User: The surface this minibinder covers on a bacterial nucleoside 2-deoxyribosyltransferase is made of helices, loops and a little strand, mixing nonpolar and charged side chains.

Target: MMKIYVASSWRNALQPIAVGALRKAGHEVYDFRHPALGNYGFKWSEIDPDWQKWNNKQYKAALNHDIAQAGYDSDFAAMQWADAFVGVMPFGRSASMEMGWAAGNKKLTIFYLIEHMEPELMVKMFDHICCSMDEVIEALKEAEFPKLSTSSHPIIPREF

Starting binder: SKMSKEELINILAEMLEEQIKKAAEDGDAGDEEYRDAIAELIQNLDDFSPDLLRDIIKILRRMQ

Here is the predicted structure of the unmutated complex.
């Protein structure tokens, strides 16, 4: 069993399917859509229903709001709690920052290309690049049970 | 030898509709967002490649 932070987009309808599969495989999963029982995640609209019209000064000010701080603290605590990060494509800038933080902090990083993605070189910083859920689950198993491996590509934490 | 995209869509849509039905029977408040995400997925199945459709079917079978 590993503690997994799933990094993805609110707009990615495939993210809930990935969360379900990881839980069925026996892992404990942080889902930002449901960070706790009865909690449905952070939304800018809780601060201001007109958030999409914000200029940069309004966005900057909103980052200091108690609701934004609570949402950030919840996600960041889960990021520190996690053994592994699974990035479920597609996703945008926020999840990319979370995956980058994970790589920099020596967490196990799994980049799941569930849908087509235009190539990006910096994806190379992640420990495992997976094109199927089977590969994701196998990468997690190899990390849980690191033994002498016959594979040509052993699982070794990255150093930056 | 391979299933057509239409066959894959039909299989996947049935599996996803069963997920929605099961979640609705459970009555869990968190299941509303899950049901909404799955309903959105059903509406977009034509946009997916046959390989992606096969992968999703495989994922759902692991969850049974």
């Amino acid at each position: 069993m590993m503690k997994i932070y799933v990094a993805s987009s609110w707009r990615n309808a495939l993210q809930p399917i990935a969360v379900g599969a990881l839980r069925k495989a026996g892992h404990e999963v942080y889902d930002f859509r449901h960070p706790a029982l009865g909690n449905y995640g952070f939304k800018w609209s809780e601060i201001d229903p007109d958030w999409q019209k914000w200029n940069n000064k309004q966005y900057k000010a909103a980052l200091n709001h108690d609701i934004a701080q609570a949402g950030y603290d919840s996600d960041f605590a889960a990021m520190q709690w996690a053994d592994a990060f699974v990035g479920v494509m597609p996703f945008g800038r926020s999840a990319s920052m979370e995956m980058g933080w994970a790589a920099g902090n020596k967490k196990l990083t799994i980049f799941y290309l569930i849908e087509h993605m235009e190539p990006e070189l910096m994806v190379k910083m992640f420990d495992h690049i997976c094109c199927s859920m089977d590969e994701v689950i196998e990468a997690l198993k190899e990390a849980e049970f690191p033994k002498l491996s016959t594979s040509s590509h052993p699982i070794i934490p990255r150093e930056f | 030898s391979k299933m057509s995209k239409e066959e894959l869509i039909n299989i996947l849509a049935e599996m996803l509709e069963e997920q929605i039905k099961k979640a609705a029977e459970d009555g869990d408040a968190g299941d509303e967002e899950y049901r909404d995400a799955i309903a959105e997925l059903i509406q977009n199945l034509d946009d997916f490649s046959p390989d992606l459709l096969r992968d999703i079917i495989k994922i759902l079978r692991r969850m049974q």

What does Arg62→Glu do in the binder's third helix?

Model: Every structure here, and the direction of every change in binding, comes from computation with no measurement to confirm it. The starting binder cannot be placed reliably on the target, so Arg62 has no assignable partners. The predicted effect is neutral. The mutant's placement is also uncertain, and the start remains the current lead.

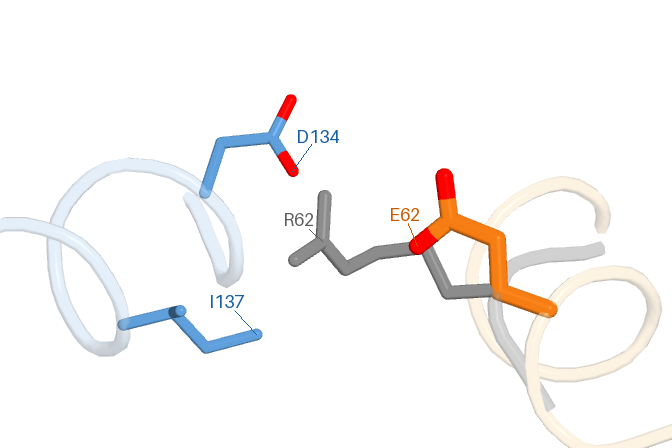
Arg62→Glu near target Asp134 and Ile137, with the old side chain gray, the new one orange and target residues blue. Dashes in these pictures mark polar contacts in a single prediction; the discussion ignores those that don't recur across predictions.

User: What about Gln64→Met, at the binder's tail?

Model: Gln64 likewise has no known partners. Again the predicted effect is neutral, with no dependable binding position to interpret, so glutamine stays.

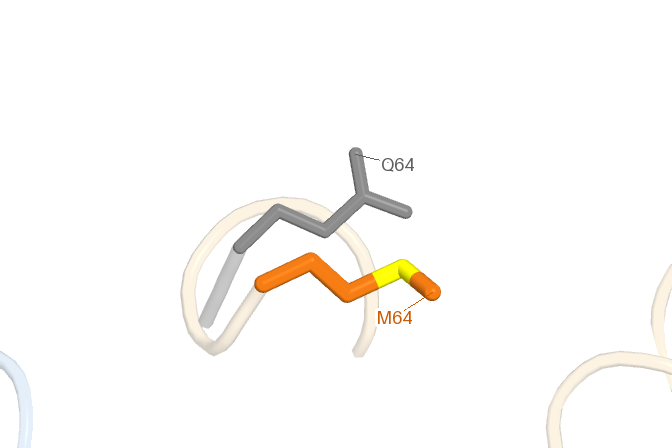
Gln64→Met, with no target residue close enough to draw.

User: And Glu33→Lys with Ile56→Trp?

Model: These sit in the second and third helices, their contacts undefined. The pair has a negative predicted effect and is dropped. With no trustworthy placement, there are no contacts to explain why.

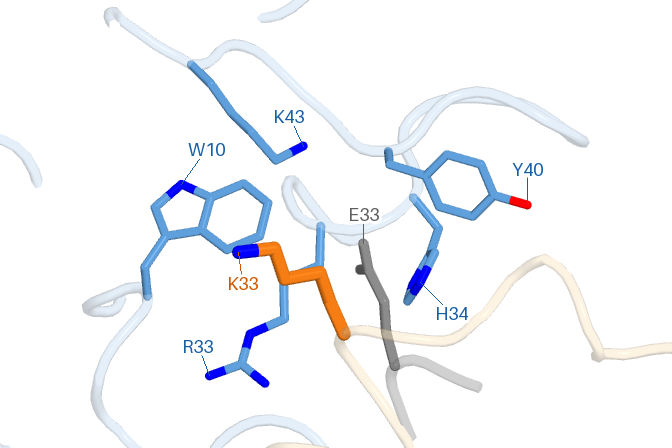
Glu33→Lys near target Trp10, Arg33, His34 and Tyr40.

User: What happens with Asp55→Glu?

Model: Asp55, in the third helix, has no established partners. The predicted effect is positive, making this mutant the current lead. The binder now has a defined position: Glu55 hydrogen bonds to target Tyr112 and the backbone of Met133, and rests against Ile114 and Ser132. The charge is unchanged, so the extra methylene probably gives the carboxylate the reach to meet both donors.

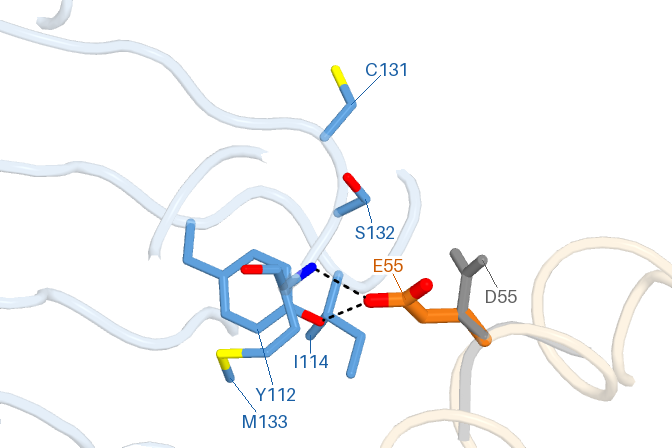
Asp55→Glu among target Tyr112, Ile114, Ser132 and Met133.

User: How do Ala29→Ile, Ala37→Ser, Leu41→Thr and Leu52→Glu fare together?

Model: In the second helix, Ala29 grazes target Tyr40, while Ala37 brushes target Ala13 and Leu41 presses against it. Leu52, in the third, lies against target Ile114 and Glu115. The predicted effect is strongly negative, and the set is discarded. The binder loses its defined position, perhaps because nonpolar contacts turn polar and Glu52 faces another acid, though no single mutation can be blamed.

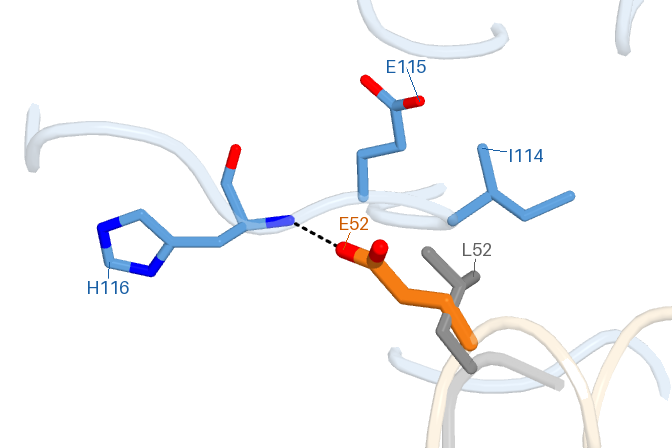
Leu52→Glu beside target Ile114, Glu115 and His116.

User: What about Gly30→Ser with Glu33→Met?

Model: Both are in the second helix, Gly30 just reaching target Tyr40 and Glu33 just reaching target Trp10. Together they have a positive predicted effect and enter the current lead. Ser30 meets target His34, and Met33 lies against target Trp10, Arg33, His34 and Tyr40. Flexible methionine plausibly suits these aromatic rings, and serine may steady the helix, but their shares cannot be separated.

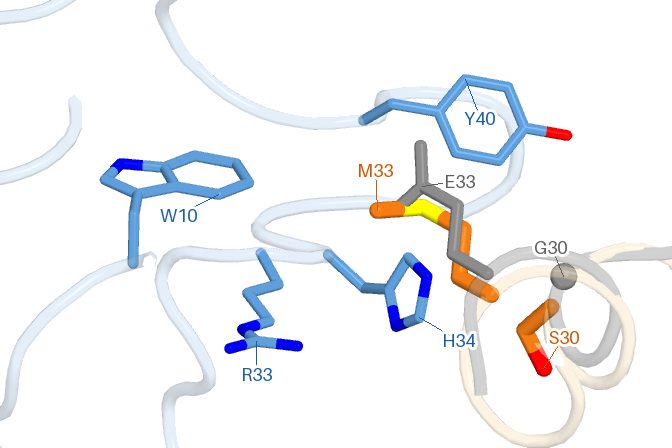
Glu33→Met and Gly30→Ser near target Trp10, Arg33, His34 and Tyr40, with the old binder overlaid on the new pose.

User: And Ala37→Ile with Ile59→Phe?

Model: Ala37 now sits against target Pro16, and third-helix Ile59 against target Ile17 and Met133. Here the predicted effect is strongly negative, so neither is kept. The mutant has no reliable placement. Both replacements are bulkier, and either might push closely fitted surfaces apart.

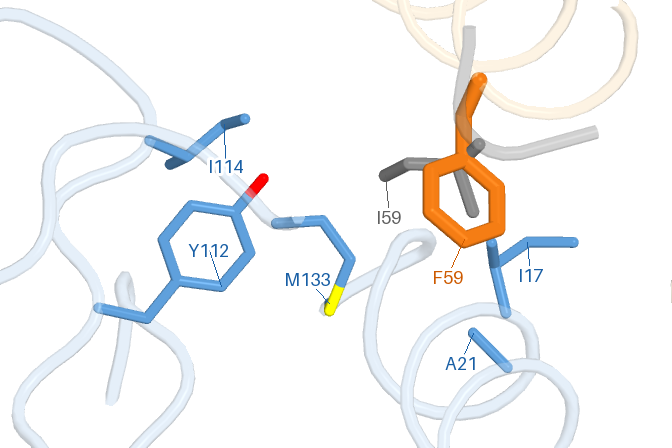
Ile59→Phe among target Ile17, Ala21, Tyr112 and Met133.

User: What comes of Ile56→Gly with Arg62→Glu?

Model: Ile56 contacts target Leu14, while Arg62 forms a salt bridge with target Asp134 and leans on Ile137. The pair is rejected, with a strongly negative predicted effect. Its binding position becomes uncertain. Glycine removes a nonpolar side chain and tends to loosen helices, while glutamate reverses the bridge's charge, so both could contribute.

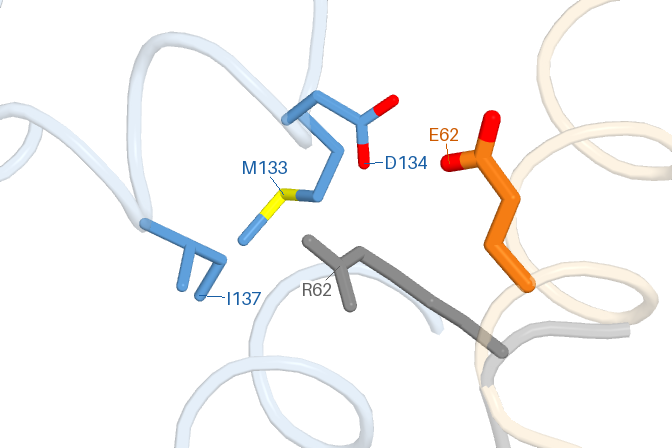
Arg62→Glu near target Met133, Asp134 and Ile137.

User: How about Glu55→Trp?

Model: Glu55 holds the hydrogen bonds to target Tyr112 and the Met133 backbone. Its replacement has a strongly negative predicted effect, and glutamate stays. No dependable placement remains. Tryptophan is bulky and cannot accept those bonds; considering aspartate too, the site appears to need an acceptor of suitable length.

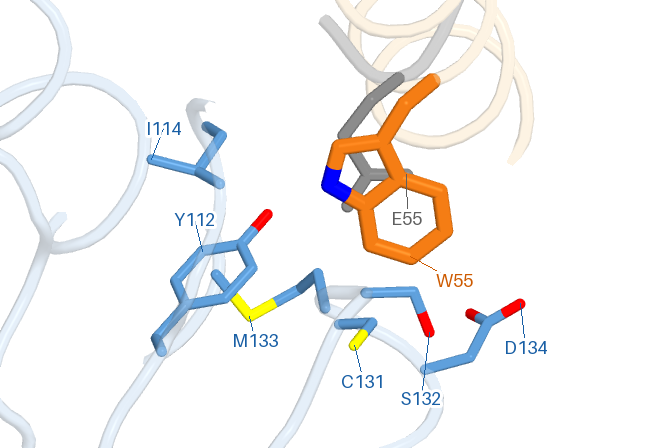
Glu55→Trp near target Tyr112, Ile114 and Met133, with the mutant overlaid on the earlier pose.

User: What does Met63→Ile do?

Model: Met63, late in the third helix, covers target Gly20 and Ala21. The predicted effect is positive, and the current lead takes isoleucine. Ile63 keeps both contacts and adds target Ile17, suggesting that a compact, branched side chain fits this shallow helical surface better.

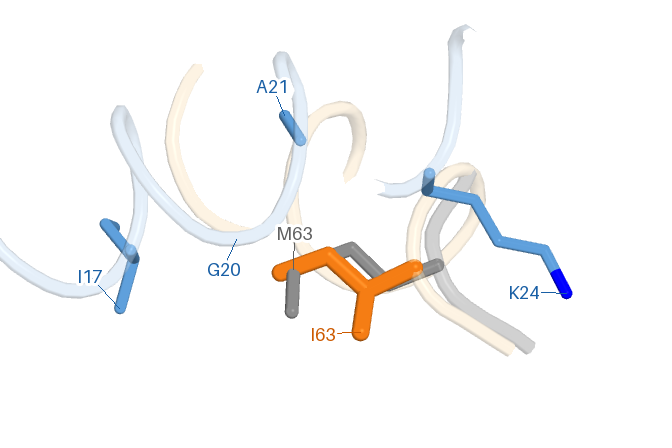
Met63→Ile against target Ile17, Gly20, Ala21 and Lys24.

User: And Asn44→Arg with Ile56→Ala?

Model: Asn44, in the second helix, has no consistent partner, while Ile56 rests on target Leu14 and Ile17. This combination's predicted effect is negative, leaving the current lead unchanged. Arg44 only skims target Arg11, Ala56 hardly reaches target Ile17, and binder Glu40 leaves target Ala13. Lost nonpolar packing is a plausible cause.

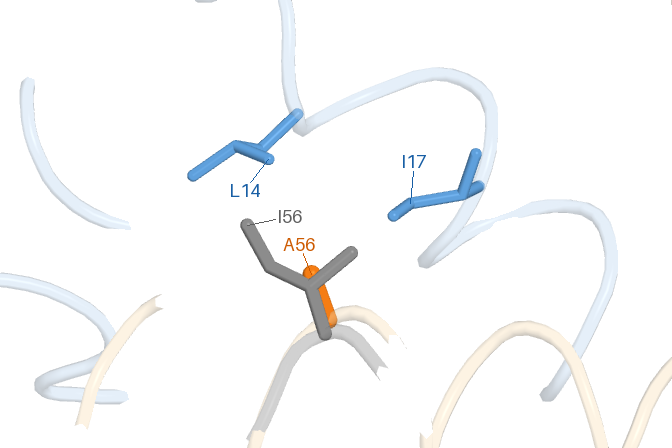
Ile56→Ala beside target Leu14 and Ile17.

User: What does Arg62→Glu do alone in the current lead?

Model: Arg62 bridges to target Asp134 and touches Ile137. This time the predicted effect is strongly negative, so arginine stays. Glu62 merely grazes target Lys24; binder Met33 loses target His34 and Tyr40, and binder Glu40 loses target Ala13. Repulsion from Asp134 probably shifts the binder. The same mutation may have been neutral at the start because there was no settled interface to disrupt.

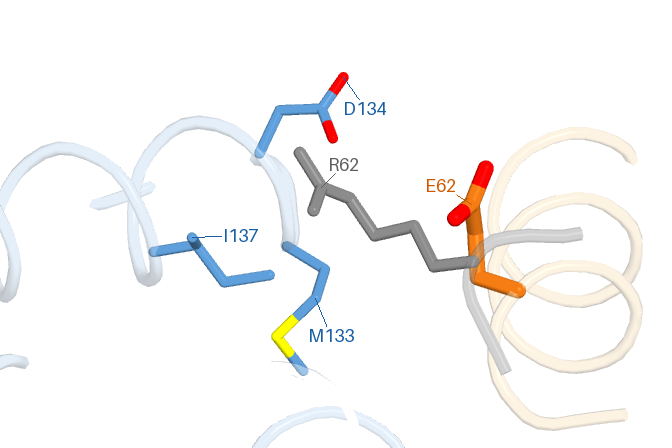
Arg62→Glu beside target Met133, Asp134 and Ile137.

User: What about Ala29→Ser, Leu52→Ala, Glu55→Lys and Ile59→Val?

Model: Ala29 touches target Tyr40, Leu52 meets target Ile114 and Glu115, Glu55 bonds to target Tyr112 and Met133, and Ile59 contacts target Ile17 and Met133. A strongly negative predicted effect rules the set out. The binder can no longer be placed with confidence. Lysine cannot accept glutamate's hydrogen bonds and two nonpolar side chains shrink, any of which might be responsible.

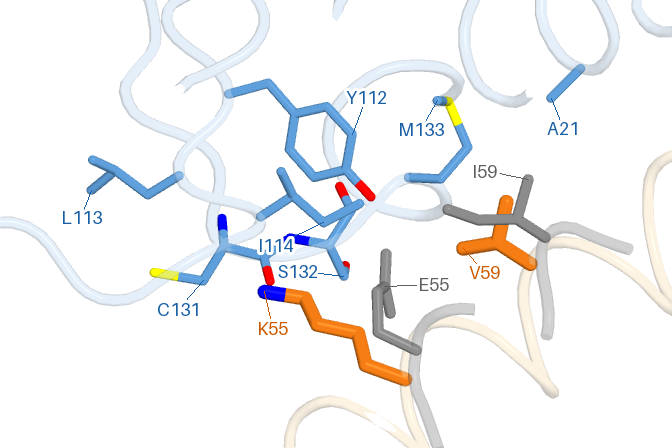
Ile59→Val and Glu55→Lys near target Ala21, Tyr112, Ile114 and Met133, with the mutant overlaid on the earlier pose.

User: And Arg62→Leu?

Model: Arg62 still pairs with target Asp134 and lies along Ile137. For leucine the predicted effect is strongly negative, and it is not adopted. Leu62 only brushes target Lys24 and Ile137, and binder Glu40 loses target Ala13. Since an uncharged replacement also suffers, the salt bridge itself seems to matter.

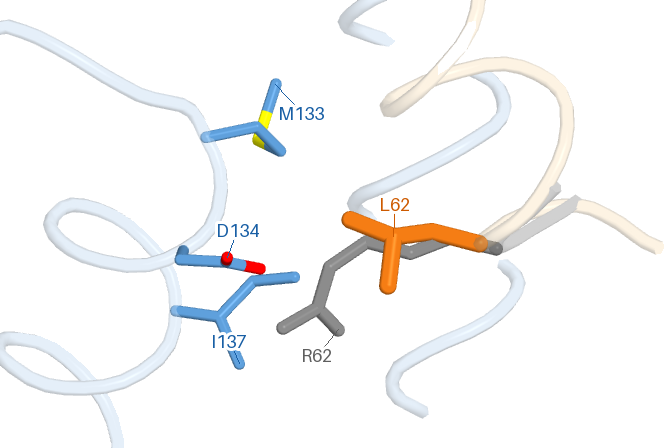
Arg62→Leu near target Met133, Asp134 and Ile137.

User: How does Ile56→Ala fare alone?

Model: Ile56 sits against target Leu14 and Ile17. Shortening it has a strongly negative predicted effect, so isoleucine remains. Alanine scarcely reaches either partner, and binder Glu40 again parts from target Ala13. This patch apparently needs nonpolar bulk. The milder loss alongside Asn44→Arg suggests that arginine partly compensates.

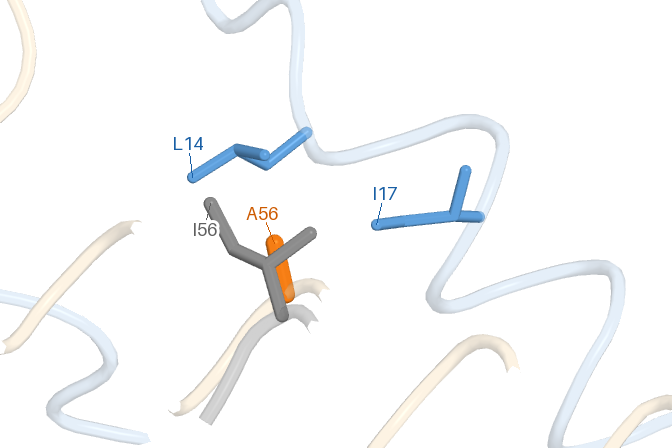
Ile56→Ala next to target Leu14 and Ile17.

User: What about Ala23→Val with Met33→Arg?

Model: Ala23, in the first helix, makes no lasting target contact; Met33 lies against target His34 and Tyr40. The predicted effect is positive, and both join the current lead. Val23 gains no partner. Binder Arg33 rests against target His34 and the target's own Arg33, despite their like charges. Packing by its long side chain may outweigh the repulsion, or valine may help within the binder; the contacts do not settle it.

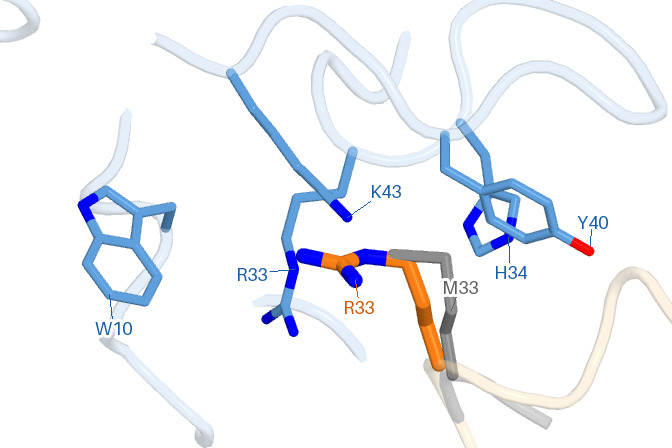
Binder Met33→Arg among target Trp10, Arg33, His34 and Tyr40.

User: What does Gln64→Arg do?

Model: Gln64 lightly touches target Lys24. The predicted effect is strongly negative, and the mutant is set aside. Arg64 also just reaches Lys24. Binder Leu60 gains target Ile17 while binder Tyr34 loses it, binder Glu40 loses target Ala13, and the two Arg33 charges separate. Repulsion from Lys24 might shift the binder, but so faint a contact explains little.

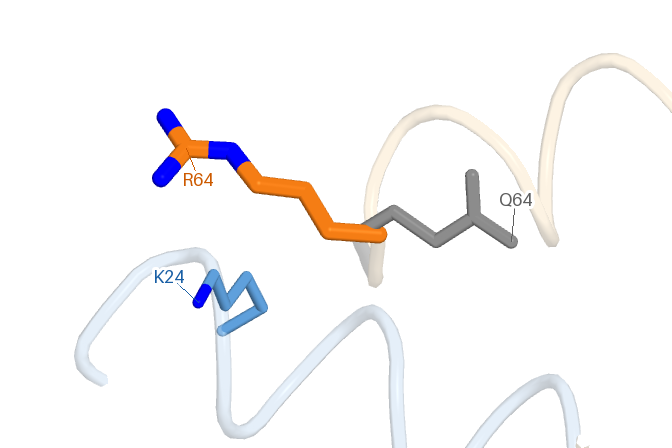
Gln64→Arg beside target Lys24.

User: And Met15→Leu, Ala29→Val, Asn44→Arg and Gln64→Arg together?

Model: First-helix Met15 and Asn44 lack regular partners, Ala29 grazes target Tyr40, and Gln64 grazes target Lys24. With a positive predicted effect, this mutant becomes the current lead. Arg44 forms a salt bridge with target Glu115, Leu15 and Val29 make no persistent contact, and Arg64 still skims Lys24. Target Ile17 gains binder Leu60 and loses binder Ile56. The new bridge is a plausible contributor, though not isolated, and Arg64, unfavorable alone, may simply be tolerated here.

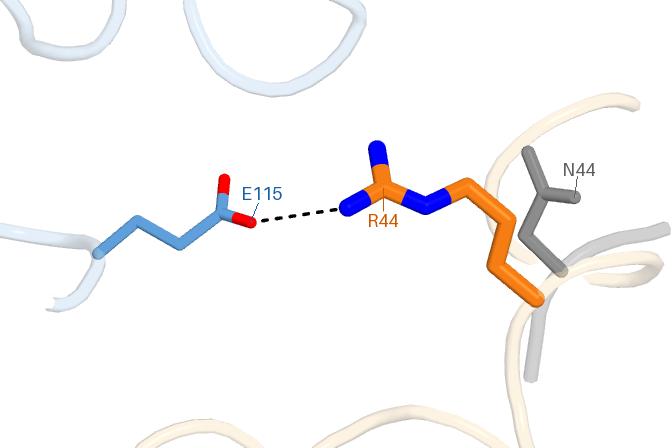
Asn44→Arg beside target Glu115.

User: Which design is best overall?

Model: This latest mutant, which is predicted to bind far better than the start and has a confidently modelled interface. It carries Met15→Leu, Ala23→Val, Ala29→Val, Gly30→Ser, Glu33→Arg, Asn44→Arg, Asp55→Glu, Met63→Ile and Gln64→Arg.

Final binder: SKMSKEELINILAELLEEQIKKVAEDGDVSDERYRDAIAELIQRLDDFSPDLLREIIKILRRIR

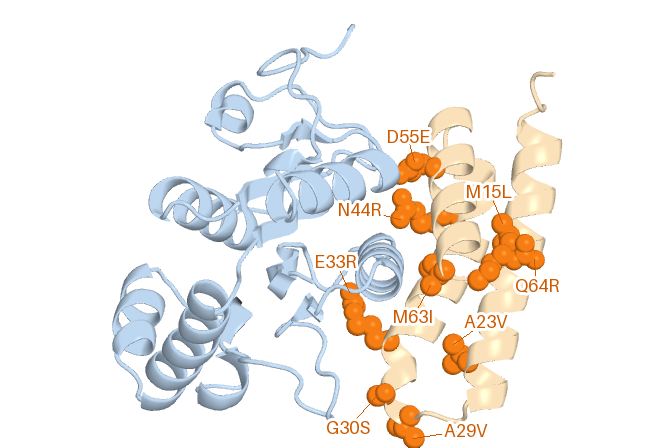
The final complex, with the target pale blue, the binder pale orange and side chains that differ from the start as orange spheres.

User: What does this target want from a binder?

Model: The predictions favor a nonpolar center supplied by the binder's second and third helices. Binder Tyr34, Ala37, Leu41, Ile56, Ile59, Leu60 and Ile63 cover the target's Ala13, Leu14, Pro16, Ile17 and Gly20, with isoleucine preferred over alanine at 56 and over methionine at 63. Binder Leu52 extends the packing to target Ile114, and a long side chain at 33 meets target Trp10 and His34.

Around that center, they favor Glu55 for hydrogen bonds to target Tyr112 and the Met133 backbone, and positive side chains facing the target's acids: Arg62 and Lys58 toward Asp134, and Arg44 toward Glu115. The evidence is clearest at binder positions 55, 56, 62 and 63, each changed alone.

The predictions argue against shortening Glu55 or making it bulky, trimming Ile56, removing the positive charge at 62, or adding Arg64 by itself. Less certainly, since those mutations come in groups, they also disfavor crowding positions 37 and 59 or making the nonpolar contacts polar.